Target, a co-chaperone DjlA N-terminal domain-containing protein from Burkholderiales (possibly a single domain of it): MTIDQGDVMTRQHVLTLMACMLSTAHVDGVTPQELALMKTFYEQSGVAGLPPFADDEGVYGDHSALAAQSASDVAFAEQLVLMSFMTAYADGHLTDGERTHVMAIAAKAGLSNERTNELLLHVKDTLIGSLAMLPDAESVAMVAKGL

Starting design, a 67-residue minibinder: MRKLSKKEKKELKKKVIDKLADFLLEFFAKLLEKGGIVGNKMTLSELLDLMGELFKKMLKEIAKEFD

Predicted structure:
């Protein structure tokens, strides 16, 4: 059977993403914004056979072991890390604790610290680059500091 | 667009931060729709471009509130 581009995310990928994103959200205490983001993603994934959404990593699996299983697929590992960083940003701030946690996930998934820092910088550069449409340079600086 | 007061700049920052979750929800929904996470259907560059596009959309809506 041939799978077209844009095809449905596999069950394994969804469970891995949930375990890693949920563990990241819980580093400093999960926020309603982070739960809403993860719940929406999970319930809209379109993947059959998933357990009901729960704020409990154990439902999806051990995040460290699942991250390690992703090391054979660099593209997914990078998406996993990107999604984990973006989950942490959902309340407006990536804390040092959350950053450190995602770096540990990335290492388990086979990414170097250097590559993981590059991914985070790409995310920040993209968001900050978009700020150029704000009305003045001071507004850009104030918002960029939050990122 | 006029220069914003210090109060308005703080209000703008707060609005951007408060809307980050909404932006991320839309970003994740688009990733699922396009299959960008599973099967490696989007490059990293394409993912970042989508993120930037949606973030700019949010910023445009917020900026209209300060005219």
């Amino acid at each position: 059977m041939t799978i077209d581009q844009g095809d449905v995310m596999t069950r394994q990928h969804v469970l891995t993403l949930m375990a890693c994103m949920l563990s990241t959200a819980h580093v400093d205490g999960v926020t309603p914004q982070e739960l809403a983001l993860m719940k929406t993603f999970y319930e809209q994934s379109g993947v059959a056979g998933l357990p009901p959404f729960a704020d409990d990593e154990g439902v999806y699996g051990d995040h460290s072991a699942l991250a390690a299983q992703s090391a054979s697929d660099v593209a997914f590992a990078e998406q996993l890390v990107l999604m984990s960083f973006m989950t942490a940003y959902a309340d407006g701030h990536l804390t040092d604790g959350e950053r450190t946690h995602v770096m540990a996930i990335a290492a388990k998934a086979g990414l170097s610290n250097e590559r993981t820092n590059e991914l985070l910088l790409h995310v920040k550069d993209t968001l900050i680059g978009s700020l150029a449409m704000l009305p003045d340079a001071e507004s850009v600086a104030m918002v960029a500091k939050g990122l | 667009m006029r220069k914003l007061s210090k109060k308005e700049k703080k209000e703008l920052k707060k609005k951007v931060i408060d809307k980050l979750a909404d932006f991320l929800l839309e970003f994740f929904a688009k990733l699922l729709e396009k299959g960008g996470i599973v099967g490696n259907k989007m490059t990293l560059s394409e993912l970042l471009d989508l993120m930037g596009e949606l973030f700019k959309k949010m910023l445009k809506e917020i900026a209209k509130e300060f005219d």

The site was a largely helical surface of the target. It ran from Met21, Leu37 and Phe41, across Met83, Met86 and Ala90, to Val123, Leu127 and Leu131, then continued over a loop containing Leu134 and Pro135 to Met142 and Val143. The binder lay against it with two helices and their connecting loop. All structures and outcomes described here were predicted by computation, and none was measured experimentally. Each candidate was made from, and compared with, the working design, meaning the best sequence up to that point.

## Candidate 1: K9R

Lys9, in the binder's first helix, formed salt bridges with target Asp136 and Glu138 and lay against Met142. With K9R, the modelled interaction became much stronger. Arg9 gave up the salt bridges but packed along target Glu138, Ser139 and Met142, and backbone hydrogen bonds appeared from binder Leu4 to target Asp136 and from binder Ile37 to target Gln79. The broad guanidinium group may have fitted this surface better and helped the binder settle elsewhere. K9R was carried forward.

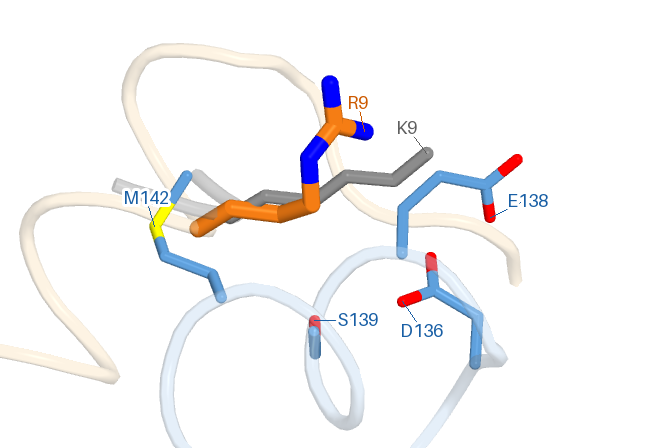
K9R beside target Asp136, Glu138, Ser139 and Met142, with the old side chain in gray, the new one in orange and target residues in blue. These views use one predicted model apiece and draw its polar contacts as dashes; the discussion ignores those that don't recur across predictions.

## Candidate 2: L48H and G52S

In the binder's second helix, Leu48 contacted target His122 and Val123, while Gly52 only grazed Thr126 and Ser130. The combination of L48H and G52S was computed to be highly unfavorable. His48 kept target His122 and hydrogen-bonded to Thr126 but lost Val123, and binder Ser52 remained marginal. Placing a polar ring in a hydrophobic contact was a plausible cause, although the two mutations were not separated.

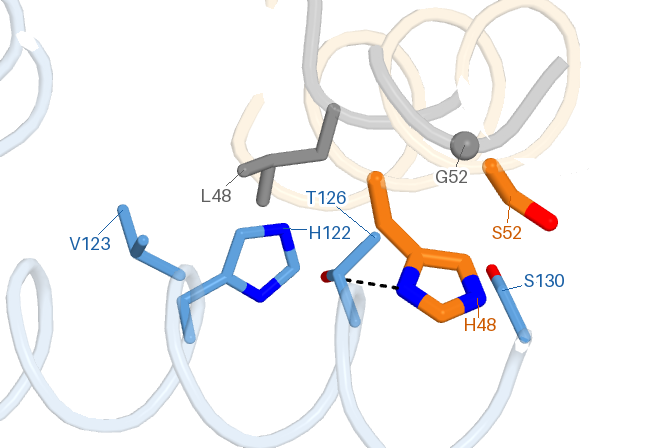
L48H and G52S with target His122, Val123, Thr126 and Ser130.

## Candidate 3: L32K

L32K replaced a leucine late in the first helix that rested on target Phe41, Gln44 and Ser45. The predicted effect was negative. Lys32 made a hydrogen bond to the backbone of target Gln44 but lost the leucine's packing, which suggested that this bond did not repay the loss of nonpolar contact.

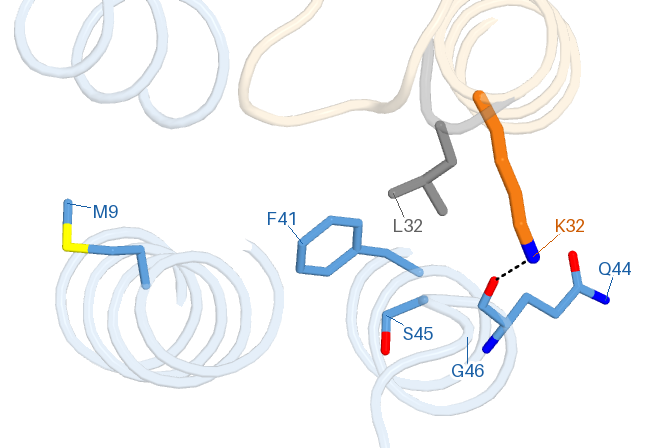
L32K near target Met9, Phe41, Gln44 and Ser45.

## Candidate 4: L25S and G52E

L25S shortened a side chain lying on target Leu37 and Thr40, and G52E added one at the edge of target Thr126 and Ser130. The modelled interaction was essentially unchanged, and neither mutation was kept. Ser25 scarcely reached the target, whereas Glu52 leaned on target Thr126. Either both positions were tolerant, or a loss at one offset a gain at the other.

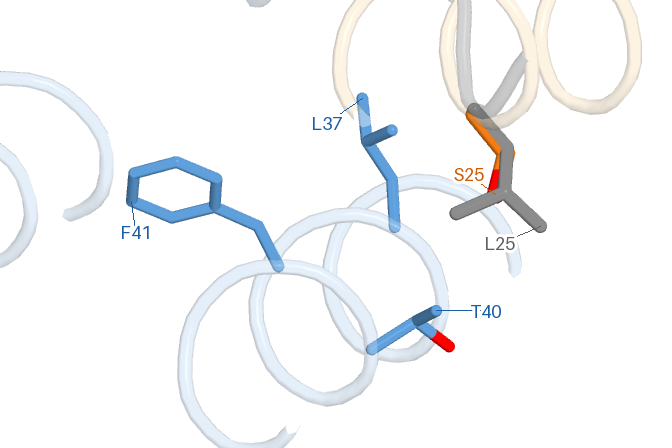
L25S with target Leu37, Thr40 and Phe41.

## Candidate 5: L48A and L59Y

Two leucines of the second helix were changed, one contacting target His122 and Val123 (L48A) and the other target Ser130, Leu131 and Leu134 (L59Y). The predicted effect was strongly negative. The binder could not be placed reliably, so no new contacts could be assigned. Alanine may have left a cavity, or tyrosine may have crowded its neighbors.

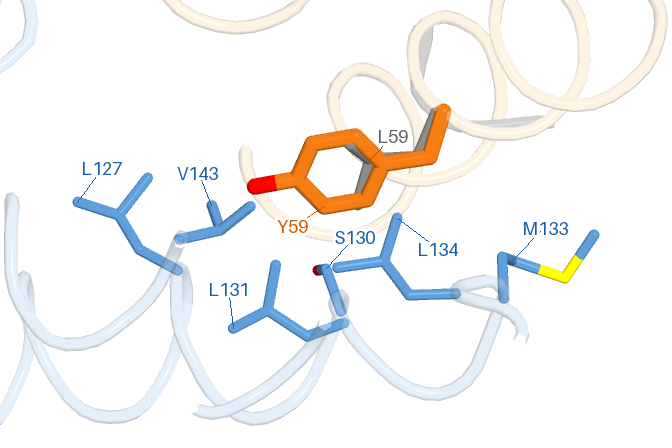
L59Y with target Leu127, Ser130, Leu131, Met133 and Leu134.

## Candidate 6: F55W

Binder Phe55 sat against target Leu127, Ser130 and Leu131. F55W made the modelled interaction weaker. Trp55 stayed on target Leu127 and hydrogen-bonded to its backbone, but no longer packed against the other two residues, and binder Arg9 lost target Ser139. The larger indole probably could not lie where the phenyl ring had.

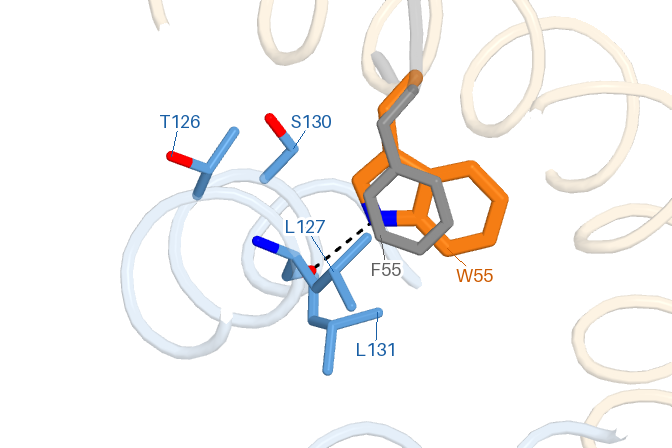
F55W beside target Thr126, Leu127, Ser130 and Leu131.

## Candidate 7: L20M and L24I

L20M and L24I altered adjacent turns of the first helix, where Leu20 touched target Gly92 and Leu24 touched target Leu37, Met86 and Ala90. The pair was computed to be favorable. Met20 moved onto target Tyr89 and Ala90, and Ile24 added target Tyr89 to the leucine's contacts. Better coverage of that aromatic ring was the likely benefit, though neither mutation could be credited alone. Both joined K9R in the working design.

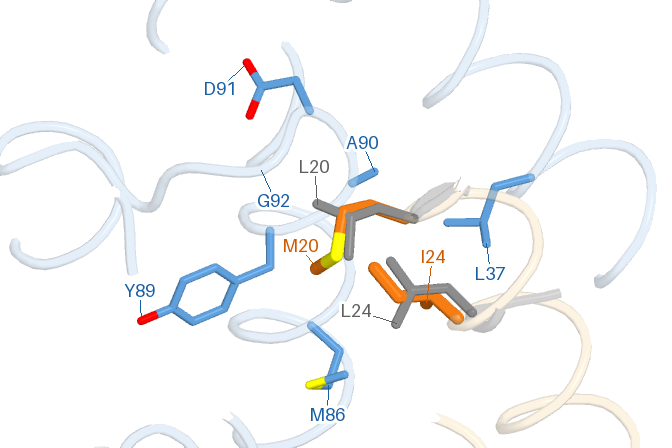
L20M and L24I with target Leu37, Met86, Tyr89, Ala90 and Gly92.

## Candidate 8: M51R

Met51, in the binder's second helix, lay among target Met86, Val123, Thr126 and Leu127. The modelled interaction became much weaker with M51R. Arg51 retained most of those neighbors and hydrogen-bonded to the backbone of target Val123, but lost Leu127. Burying a charge in these largely nonpolar surroundings probably cost more than the bond returned.

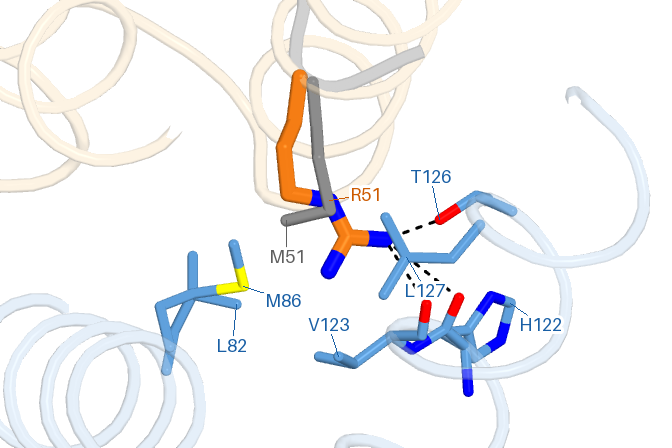
M51R among target Met86, Val123, Thr126 and Leu127.

## Candidate 9: L12S and L31P

In the first helix, L12S replaced a leucine touching target Leu134 and Pro135, and L31P one touching target Met83. Together they were computed to be very unfavorable, and no dependable bound arrangement emerged. Proline lacks the backbone amide hydrogen that a helix uses and may have distorted the fold, but the loss of hydrophobic contact at position 12 could also have contributed.

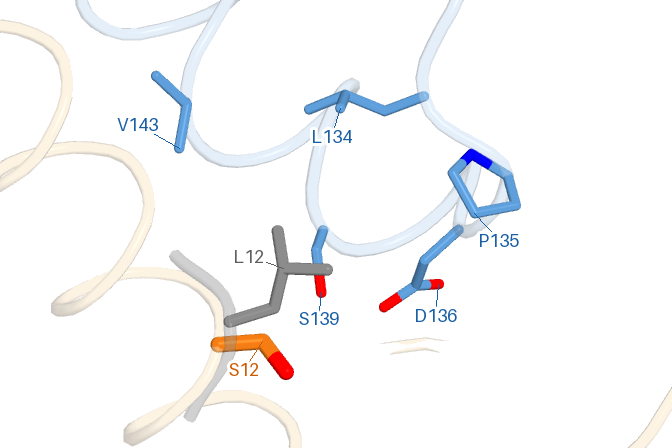
L12S near target Leu134, Pro135, Ser139 and Val143.

## Candidate 10: I24V and L48I

I24V trimmed the side chain facing target Leu37, Met86, Tyr89 and Ala90, while L48I reshaped the one against target His122. The predicted effect was neutral, and the working design was retained. Val24 lost target Tyr89, whereas Ile48 reached target Leu82, Val123 and Thr126 as well as His122. Both positions appeared to accept a similar aliphatic residue, although opposing effects could have cancelled.

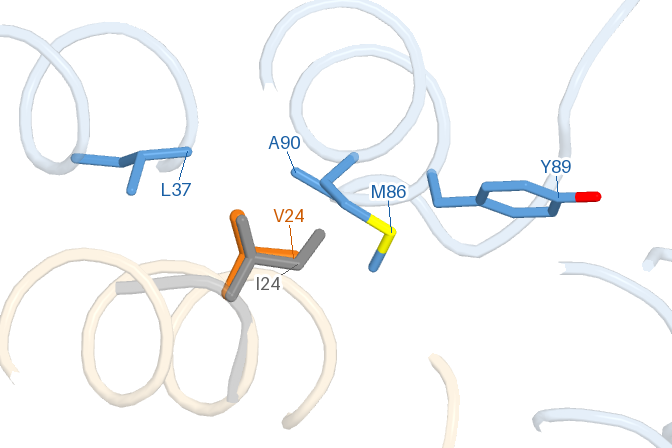
I24V with target Leu37, Met86, Tyr89 and Ala90.

## Candidate 11: K13L and F55M

Binder Lys13 lay on target Met142 and Val143 and hydrogen-bonded to the Met142 backbone, while binder Phe55 covered target Leu127, Ser130 and Leu131. K13L with F55M left the modelled interaction about as strong as before, and the pair was not adopted. Leu13 preserved the packing without the hydrogen bond, and Met55 kept target Leu127 and Ser130. The lysine may have served mainly through its hydrocarbon stem, and flexible methionine seemed to fit position 55 more easily than tryptophan had.

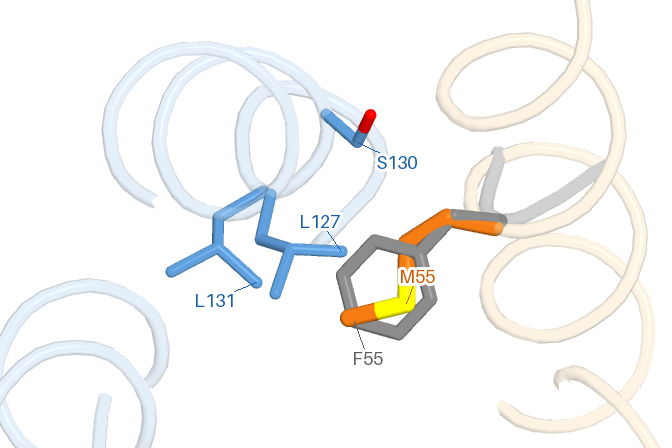
F55M beside target Leu127, Ser130 and Leu131.

## Candidate 12: K41S

Lys41, in the binder's connecting loop, had no persistent contact with the target. K41S was computed to be neutral and was not kept. Serine likewise found no steady partner, as expected for a position outside the interface.

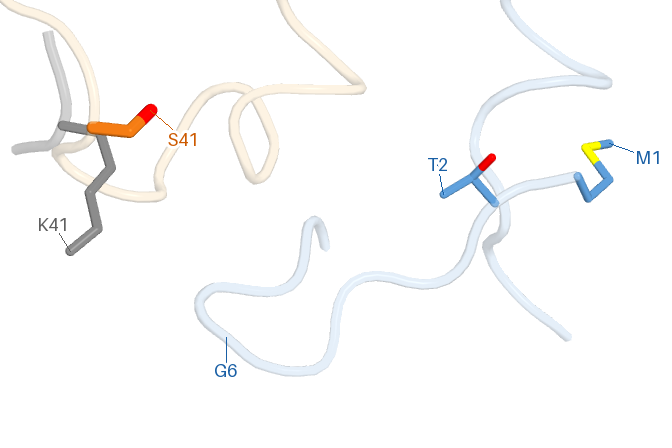
K41S with target Met1, Thr2 and Gly6.

## Candidate 13: E33R

E33R reversed the charge of a first-helix residue that did not consistently touch the target. The modelled interaction showed no appreciable change, so the working design stood. Arg33 also stayed off the target, presumably too distant for its charge to matter.

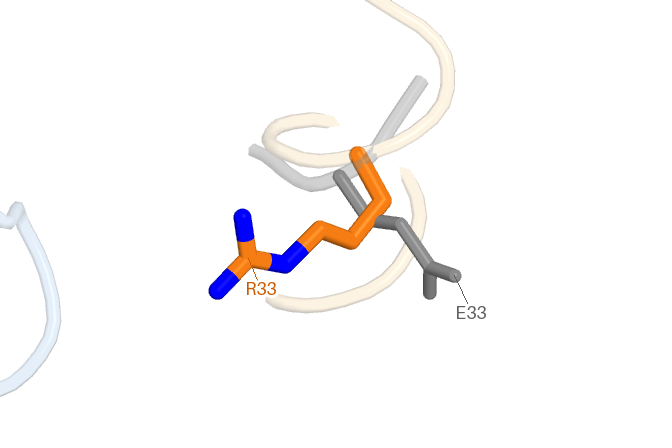
E33R, with no target residue near enough to be shown.

## Candidate 14: F27W and L47K

Phe27, in the binder's first helix, contacted target Leu82, and Leu47, in its second, only brushed target Gln79. The predicted effect of F27W with L47K was positive. Trp27 packed against target Met86, and Lys47 hydrogen-bonded to target Gln79. Binder Ile17 also gained target Gly92, while binder Leu31 lost target Met83. A larger ring on the hydrophobic center and a polar partner for the glutamine could each have helped, but their shares were not resolved. Both mutations were carried forward.

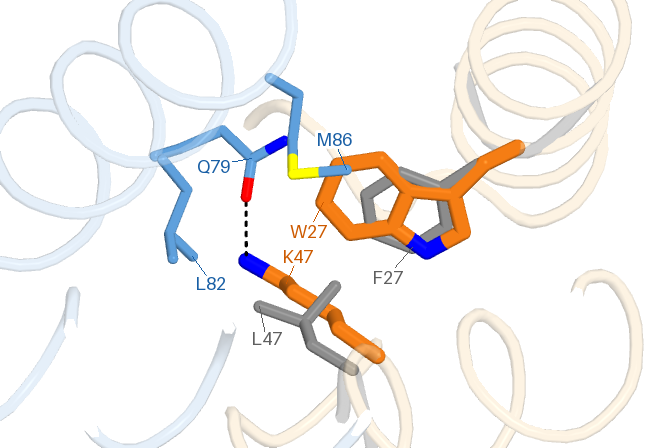
F27W and L47K with target Gln79, Leu82 and Met86.

## Candidate 15: R2L and M51R

R2L changed a residue near the binder's N terminus that skimmed target Pro135 and Asp136, and M51R again replaced the methionine among target Met86, Val123, Thr126 and Leu127. This candidate was computed to be strongly unfavorable. Leu2 remained peripheral, while Arg51 hydrogen-bonded to target Thr126 and the Val123 backbone. Since M51R alone had behaved similarly, the buried charge was the likelier cause.

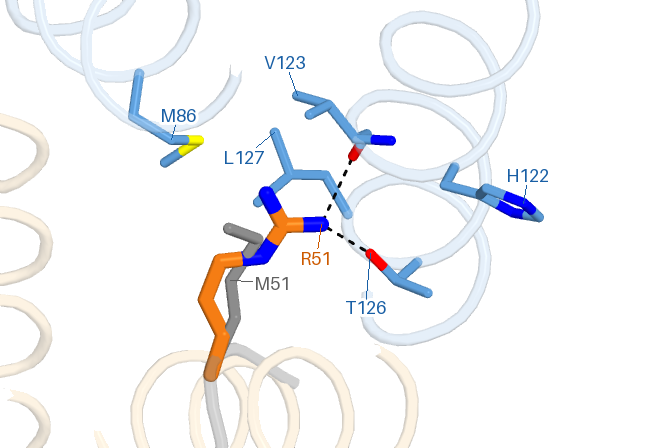
M51R with target Met86, His122, Val123, Thr126 and Leu127.

## Candidate 16: L12F and V38I

L12F enlarged a side chain resting on target Leu134, and V38I a loop residue touching target Asp7, Met9 and His13. The modelled interaction grew neither clearly stronger nor weaker, and the pair was set aside. Phe12 added target Ser139 and Val143, and Ile38 lay against target His13 and Phe76. Losses elsewhere, including the hydrogen bond from binder Lys13 to target Met142, may have balanced the new packing.

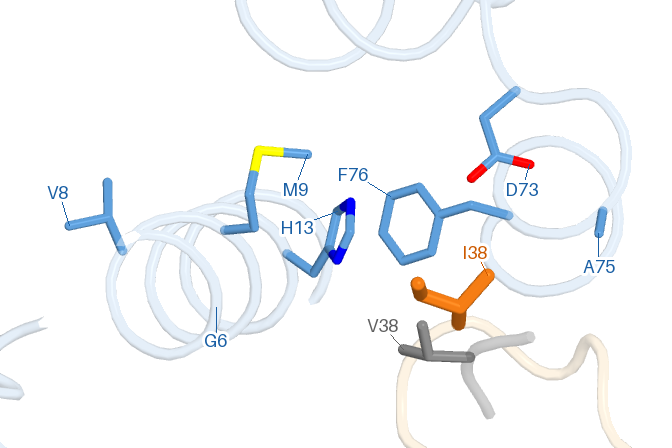
V38I near target Met9, His13 and Phe76.

## Candidate 17: F28Y

Binder Phe28 occupied a hydrophobic patch formed by target Met21, Leu37, Phe41, Met83 and Met86. F28Y had little predicted effect and was not retained. Tyr28 hydrogen-bonded to the side chain of target Thr87 and the backbones of Met83 and Thr87, but lost Met86. The new bonds may only have repaid the cost of removing the hydroxyl from water.

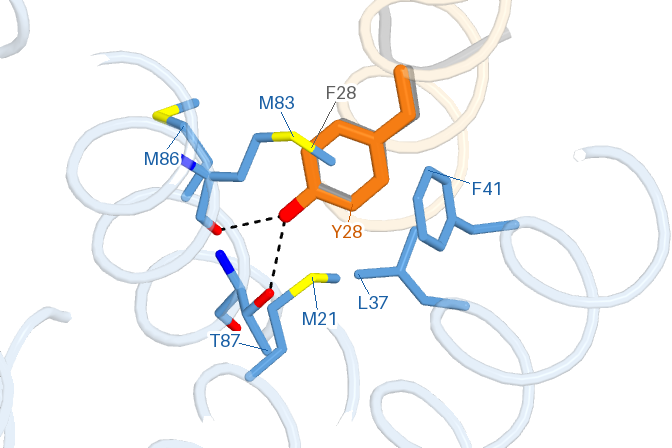
F28Y among target Met21, Leu37, Phe41, Met83, Met86 and Thr87.

## Final design and interface preferences

Candidate 14 was the best design overall. It carried K9R, L20M, L24I, F27W and L47K, its interface was predicted with confidence, and its modelled interaction was much stronger than that of the starting design.

Final sequence: MRKLSKKERKELKKKVIDKMADFILEWFAKLLEKGGIVGNKMTLSEKLDLMGELFKKMLKEIAKEFD

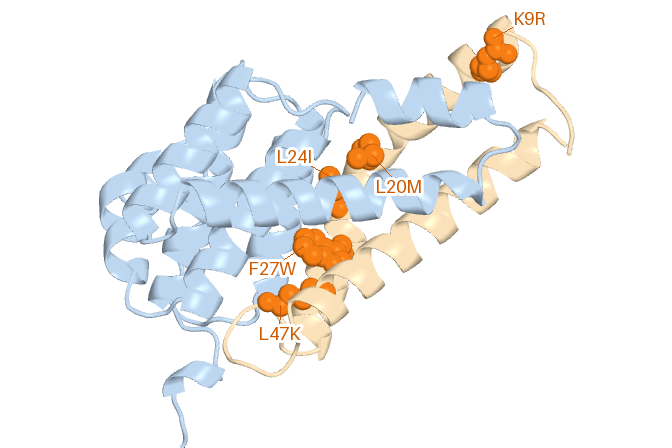
The final complex, with the target in pale blue, the binder in pale orange and side chains that differ from the start as orange spheres.

The predictions favored a hydrophobic face built from both binder helices. On the first, Met20 and Ile24 covered target Tyr89 and Ala90, Trp27 met target Met86, and an aromatic residue at 28 and leucine at 32 lay against target Phe41. On the second, they favored leucine or isoleucine at 48 by target His122 and Val123, methionine at 51 between target Met86 and Leu127, and phenylalanine, or possibly methionine, at 55. Toward the edges, arginine at 9 gave the clearest single predicted gain, and lysine at 47, facing target Gln79, was favored together with Trp27. Binder positions 33 and 41 tolerated the substitutions tried.

The predictions argued against arginine at 51, lysine at 32 and tryptophan at 55 and, on the weaker evidence of paired mutations, against histidine or alanine at 48, tyrosine at 59, serine at 12 and proline at 31. Across the hydrophobic face, they favored preserving close nonpolar packing over exchanging it for a hydrogen bond.